The surface that this nanobody covers is made of loops and neighbouring helices, with aliphatic and aromatic side chains set among polar ones. It belongs to a DUF3888 domain-containing protein from the Bacillus cereus group. All structures and binding outcomes described here are computed, and none is measured.

The target sequence is: MIRYLPFILESTDNKLFMCERITDIKRLGGNNRQHELTIEVVTFEQAHSPPYNLIRITLTDPPPEEIKVTNVKRKENLSIQQLNKHCRK

The starting nanobody (VHH) is: QVQLVESGGGLVQPRGSLRLSCAASGFTIDDYYMSWYRQAPGKEREMVSTISYFHGLINYSDSVKGRFTISRDNAKNTVYLHMNSLKPEDTAVYYCNAFRPLFSPWGQGTQVTVSS

Co-folded model of the target and the binder:
């Protein structure tokens, strides 16, 4: 996860975040060295205050090339049930 | 039983130093944002410093930057606040907090008094 920290910070506008997960990893066809990763984090405000937002980041990691963020999706104002689902453990 | 216990507070002269400790029991701090807050009489509780659990990111309020240092020792299940160059304005009850969504225990606090 440390490898992706700069891209997480950029995609979350440097907000505080927790509950980081890699939710999907795919090998891209025709190039066995390229992978597409999906990372989810939950963002929040100073003093750990709501709103709690889910940020889903898709990136490609093709060594030796640079990592590239290809998509960022947001689900704002998570419910208690959604927080429990994403922040378990 | 979940508990956070602060210690190390006391009376100190201006420009003095103190080290606060926060010992956790009943849970491990490994997966928590750990924070220090303070509350002076008649004022709202304010954040002093926060340290993340997995990437070591540290935030300080502007009023303490350059003077205070937060650290964590997961092996001892303890968080520290090193306080240098203390001012009368730093007089407050200092609280330790552990944060995850849906579970955020607090300590009972330790008094820090900086004489004028």
């Amino acid at each position: 996860m440390i490898r992706y920290l700069p891209f997480i910070l950029e995609s979350t506008d440097n907000k505080l975040f927790m509950c980081e997960r890699i939710t999907d990893i795919k090998r891209l066809g025709g190039n066995n060295r390229q992978h597409e990763l999906t990372i989810e984090v939950v963002t929040f405000e100073q003093a750990h205050s709501p709103p709690y937002n889910l940020i889903r980041i898709t990136l490609t990691d093709p060594p030796p090339e640079e990592i590239k963020v290809t998509n960022v999706k947001r689900k704002e104002n998570l419910s208690i049930q959604q927080l429990n689902k994403h922040c378990r453990k | 039983q979940v508990q956070l216990v602060e210690s190390g507070g006391g009376l100190v002269q201006p420009r003095g130093s103190l080290r606060l400790s926060c010992a956790a029991s009943g849970f491990t701090i490994d997966d928590y944002y750990m924070s220090w807050y303070r509350q002076a009489p008649g004022k709202e509780r304010e954040m002093v410093s926060t340290i993340s659990y997995f990437h070591g990111l540290i935030n300080y309020s502007d009023s303490v930057k350059g003077r205070f240092t937060i650290s964590r020792d997961n092996a001892k299940n303890t968080v520290y606040l090193h306080m240098n160059s203390l001012k009368p304005e730093d007089t407050a009850v200092y609280y330790c907090n552990a944060f995850r969504p849906l579970f955020s225990p607090w300590g009972q606090g330790t008094q820090v008094t900086v004489s004028s």

Each variant is made from the baseline, the best design so far, and compared with it. The first baseline is the starting design, which cannot be placed reliably on the target.

The first variant combines Y33L in CDR1 with R100D in CDR3, and it ranks worse. It trades an aromatic ring for a branched side chain and reverses a charge. Neither design has a dependable pose, so contacts cannot explain the result.

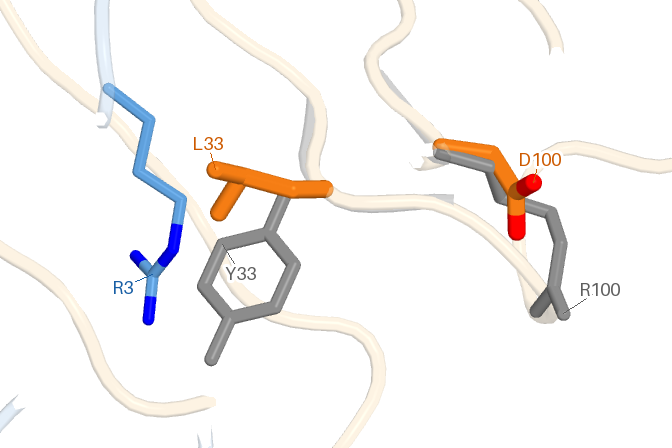
Y33L and R100D are shown with target Arg3, the old binder laid onto the new pose, with old side chains gray, new ones orange and target residues blue. In every panel, a dashed line is a polar contact in that particular model; the text goes by what most predictions agree on, which may be fewer bonds.

Pairing D31N in CDR1 with F99Y in CDR3 is predicted to be harmful. One edit removes a negative charge and the other adds a hydroxyl to a ring, but the binder's placement remains uncertain.

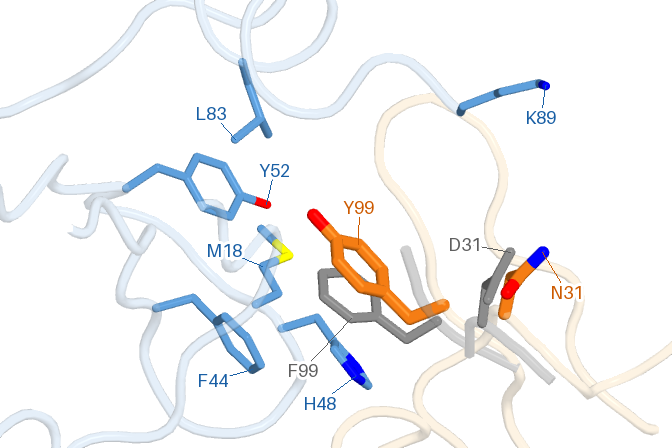
F99Y and D31N are shown with target Met18, Phe44, His48, Tyr52, Leu83 and Lys89.

Y33M alone comes out behind in the prediction. A flexible thioether replaces the phenol ring, again without a pose firm enough to interpret.

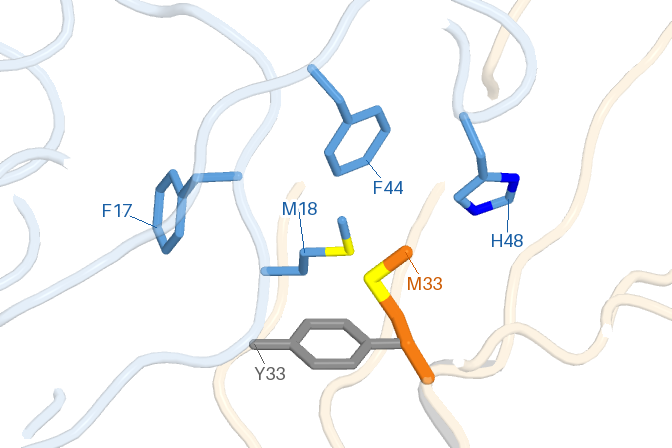
Y33M is shown with target Phe17, Met18, Phe44 and His48, the old binder laid onto the new pose.

With F99L and L102S, both in CDR3, the nanobody is predicted to bind worse. Both edits reduce the loop's hydrophobic surface, although there are no trustworthy contacts to link this to the outcome.

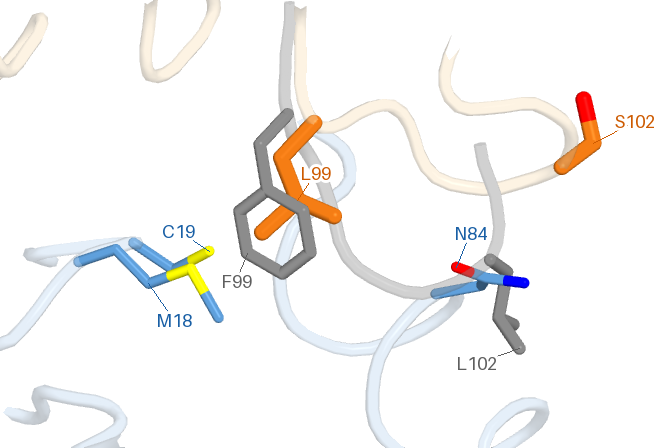
F99L and L102S are shown with target Met18, Cys19 and Asn84, the old binder laid onto the new pose.

Y53K in CDR2 together with P101L in CDR3 ranks worse. The pair exchanges an aromatic ring for a positive charge and removes proline's restraint on the backbone. The pose is still unresolved, and the starting design remains the baseline.

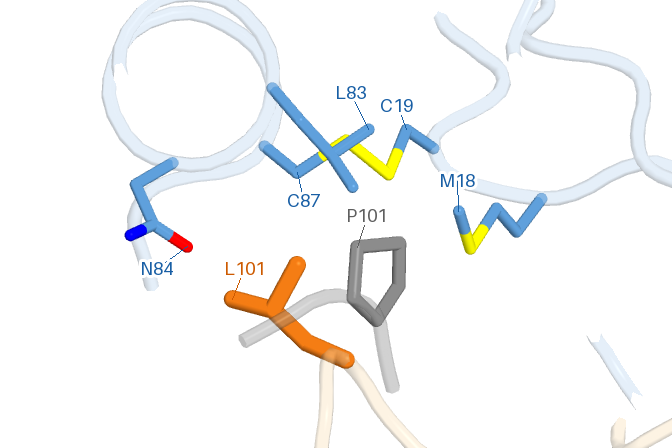
P101L is shown with target Met18, Cys19, Leu83, Asn84 and Cys87.

The variant carrying Y33F and F99W ranks far better, and the binder now takes a well-defined position. Its Phe33 lies against target Met18, Phe44 and His48, while its Trp99 also meets Met18 and His48. Methionine and histidine are good partners for aromatic faces, so a less polar ring at 33 and a broader one at 99 plausibly suit this patch. Neither edit can be credited separately, and both enter the baseline.

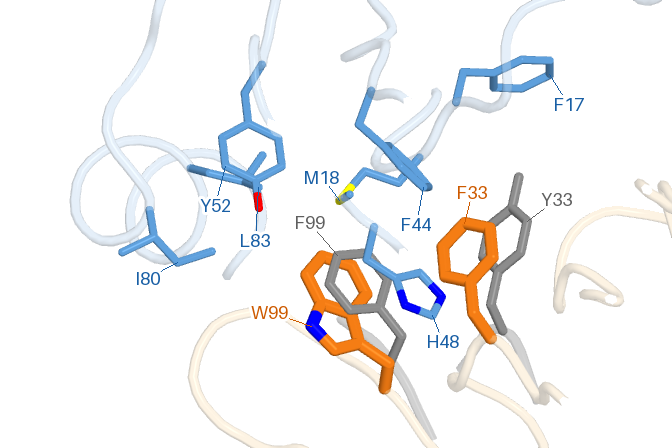
Y33F and F99W are shown with target residues including Met18, Phe44 and His48.

In CDR2, F54H with L57I is predicted to bind far worse. Binder Phe54 touches target Met1, Leu5, Phe17 and Glu20, whereas histidine keeps only the last two, adding a hydrogen bond to Glu20. Binder Leu57 touches target Leu5 and Phe17, but isoleucine reaches only Phe17. The new hydrogen bond apparently cannot repay the lost hydrophobic packing near the target's N terminus.

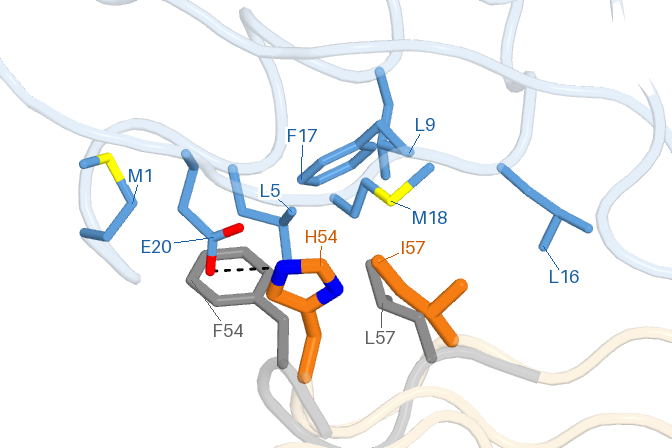
F54H and L57I are shown with target residues including Met1, Leu5, Phe17 and Glu20.

N59E in CDR2 and S104N in CDR3 together come out ahead in the prediction. Binder Asn59 rests on target Leu16 and hydrogen-bonds to Gln46; glutamate packs against both without that bond. Binder position 104 has no persistent target contact in either form. Elsewhere, binder Met47 gains target Ala47 and binder Leu57 gains target Leu9, while binder Phe33 loses target His48. A small resettling of the interface may account for the gain, and both edits are carried forward.

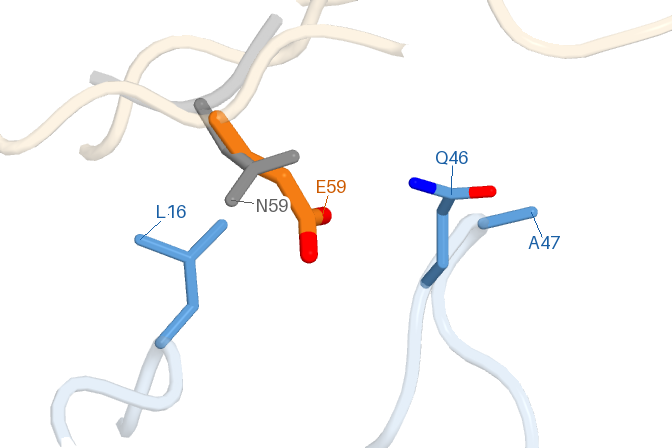
N59E is shown with target Leu16, Gln46 and Ala47.

Combining T50G in CDR2 with N97D in CDR3 is predicted to be very harmful. In the baseline, binder Thr50 sits against target Leu16 and binder Asn97 just grazes target His48; the variant has no reliable pose. Glycine removes a packing side chain, and aspartate may bring a charge into a sheltered spot. Either could be responsible.

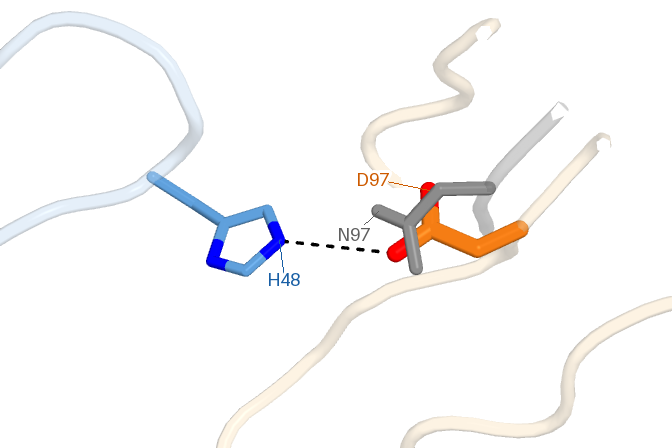
N97D is shown with target His48.

T50H on its own ranks far worse. Histidine contacts target His48 in place of Leu16, and the effects spread along CDR2: binder Tyr53 loses its packing against target Glu20, and binder Leu57 loses target Leu5 and Leu9. The ring probably needs more room than the site offers. Together with the glycine variant, this suggests that a small side chain fits here better than a large one or none.

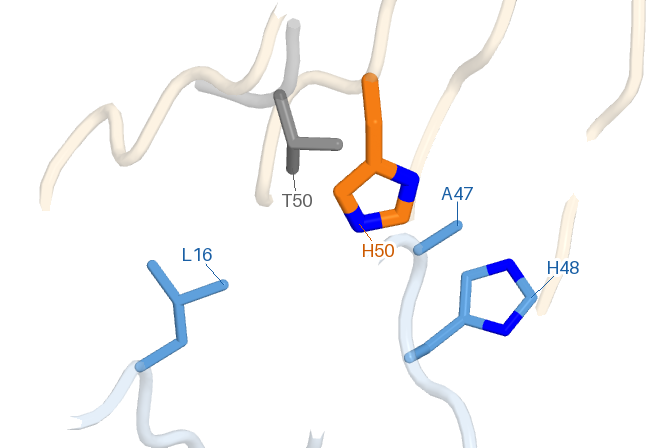
T50H is shown with target Leu16, Ala47 and His48.

The CDR1 edit S35N is predicted to be helpful. Binder Ser35 already hydrogen-bonds to target His48, and asparagine keeps such a bond while also packing against that residue. Binder Phe33 regains target His48, although binder Leu57 loses target Leu9. The somewhat larger polar side chain seems to fill the space beside the histidine more completely, and S35N joins the baseline.

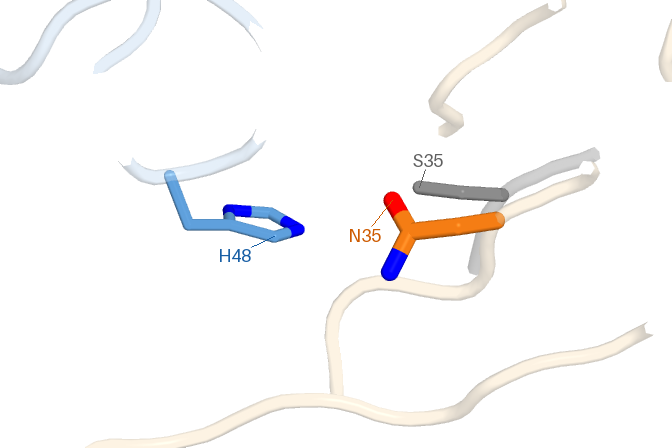
S35N is shown with target His48.

With F54W, the design comes out behind in the prediction. Tryptophan keeps target Met1, Phe17 and Glu20 but exchanges Leu5 for Ile2, and binder Leu57 shifts from target Leu5 to Leu9. As in the variant containing F54H, both binder positions lose their hold on target Leu5, which suggests that covering it matters more than adding ring area.

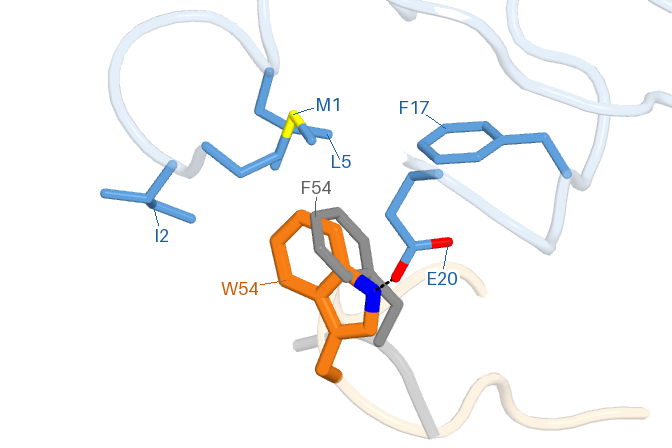
F54W is shown with target Met1, Ile2, Leu5, Phe17 and Glu20.

A variant with Y53V and E59G is predicted to bind far worse, and its placement becomes uncertain. In the baseline, binder Tyr53 packs against target Met18 and Glu20 and hydrogen-bonds to both Glu20 and the backbone of target Cys19. Valine has neither the reach nor the hydroxyl for this role. Glycine at binder position 59 also removes the side chain that meets target Leu16 and Gln46, so the loss cannot be assigned to one edit.

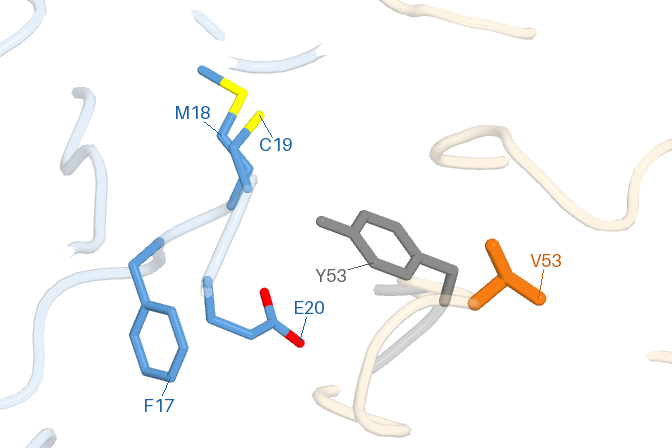
Y53V is shown with target Phe17, Met18, Cys19 and Glu20.

F33L together with L102D ranks far worse. Where binder Phe33 spans target Met18, Phe44 and His48, leucine retains only Phe44. Binder Leu102 lies against target Ile80 and Asn84, whereas aspartate merely brushes Asn84. Both edits thin out the nonpolar packing, and a new contact between binder His55 and target Leu5 evidently does not make up for it.

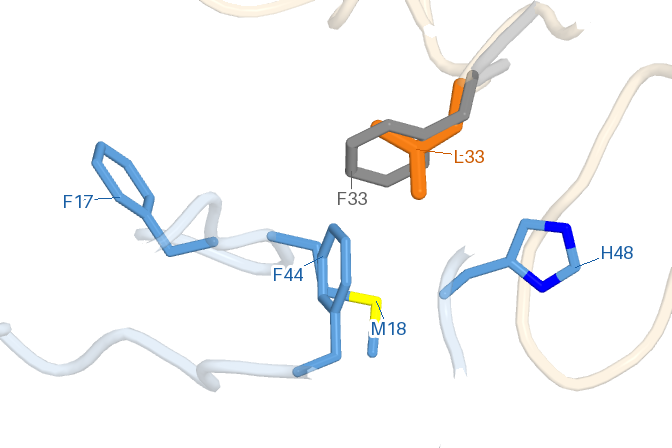
F33L is shown with target Phe17, Met18, Phe44 and His48.

T50H paired with W99T falls far behind in the prediction. The baseline has binder Thr50 on target Leu16 and binder Trp99 on target Met18 and His48, but the variant cannot be positioned with confidence. Losing the indole ring is plausibly costly, yet T50H alone already ranks far worse, so the share due to W99T is unknown.

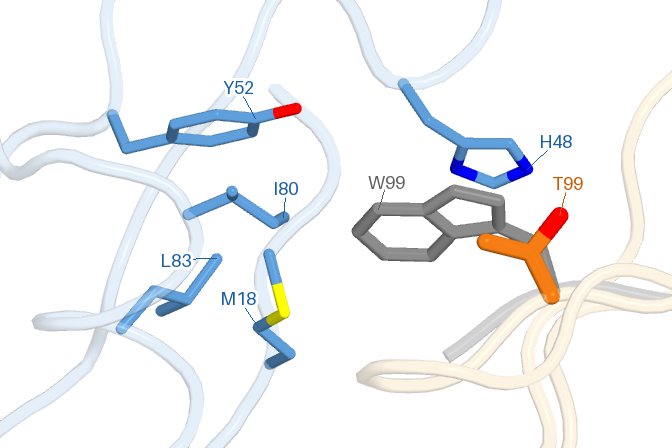
W99T is shown with target Met18, His48, Tyr52, Ile80 and Leu83, the variant laid onto the earlier design's pose.

R100F in CDR3 is predicted to bind better. Binder Arg100 has no lasting contact with the target, while phenylalanine lies against target Cys19, Cys87 and Lys89. Next to it, binder Pro101 trades target Asn84 for Cys87. The ring probably suits the sulfur-containing side chains and the hydrocarbon part of the lysine, and removing a positive charge near that lysine may also help. The edit is kept.

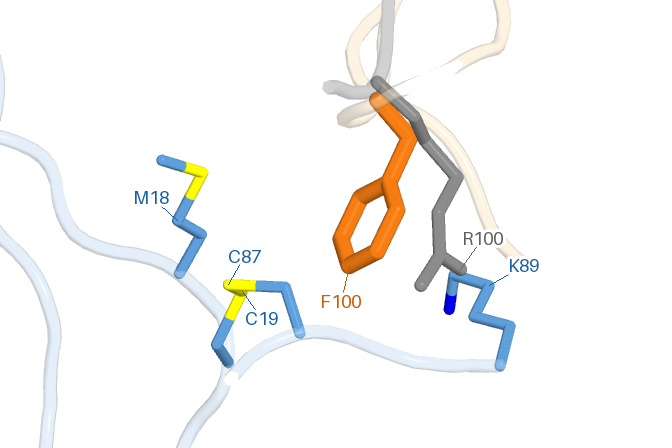
R100F is shown with target Met18, Cys19, Cys87 and Lys89.

This variant is the best design overall. It carries Y33F, S35N, N59E, F99W, R100F and S104N, ranks far better than the start, and has a confidently predicted interface.

Its sequence is: QVQLVESGGGLVQPRGSLRLSCAASGFTIDDYFMNWYRQAPGKEREMVSTISYFHGLIEYSDSVKGRFTISRDNAKNTVYLHMNSLKPEDTAVYYCNAWFPLFNPWGQGTQVTVSS

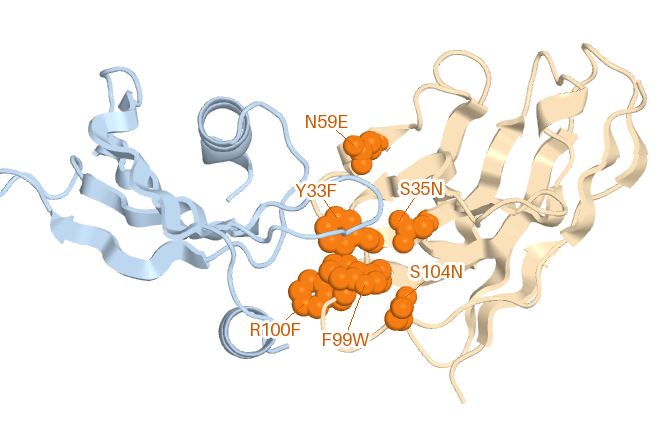
The whole final complex is shown with the target pale blue, the binder pale orange and the side chains that differ from the start as orange spheres.

For this target, the predictions favor aromatic packing supported by a few well-placed polar groups. Binder Phe33 and Trp99 cover target Met18 and His48, and binder Asn35 both hydrogen-bonds to that histidine and packs against it. In CDR3, they favor the nonpolar run of Phe100, Pro101 and Leu102 against the target's C-terminal region.

In CDR2, the favored arrangement has Tyr53 offering a ring and hydrogen bonds around target Met18 to Glu20, and binder Phe54 and Leu57 sharing target Leu5 and Phe17. The binder's compact Thr50 and longer Glu59 meet target Leu16, while its framework residues Tyr37 and Met47 rest on target Ala47.

The predictions disfavor histidine at binder position 50 and tryptophan at 54, each tested alone. With less certainty about the individual edits, they also disfavor smaller nonaromatic residues at 33, 53 and 99, glycine at 50 or 59, aspartate at 97 or 102, and CDR2 changes that pull positions 54 and 57 away from target Leu5.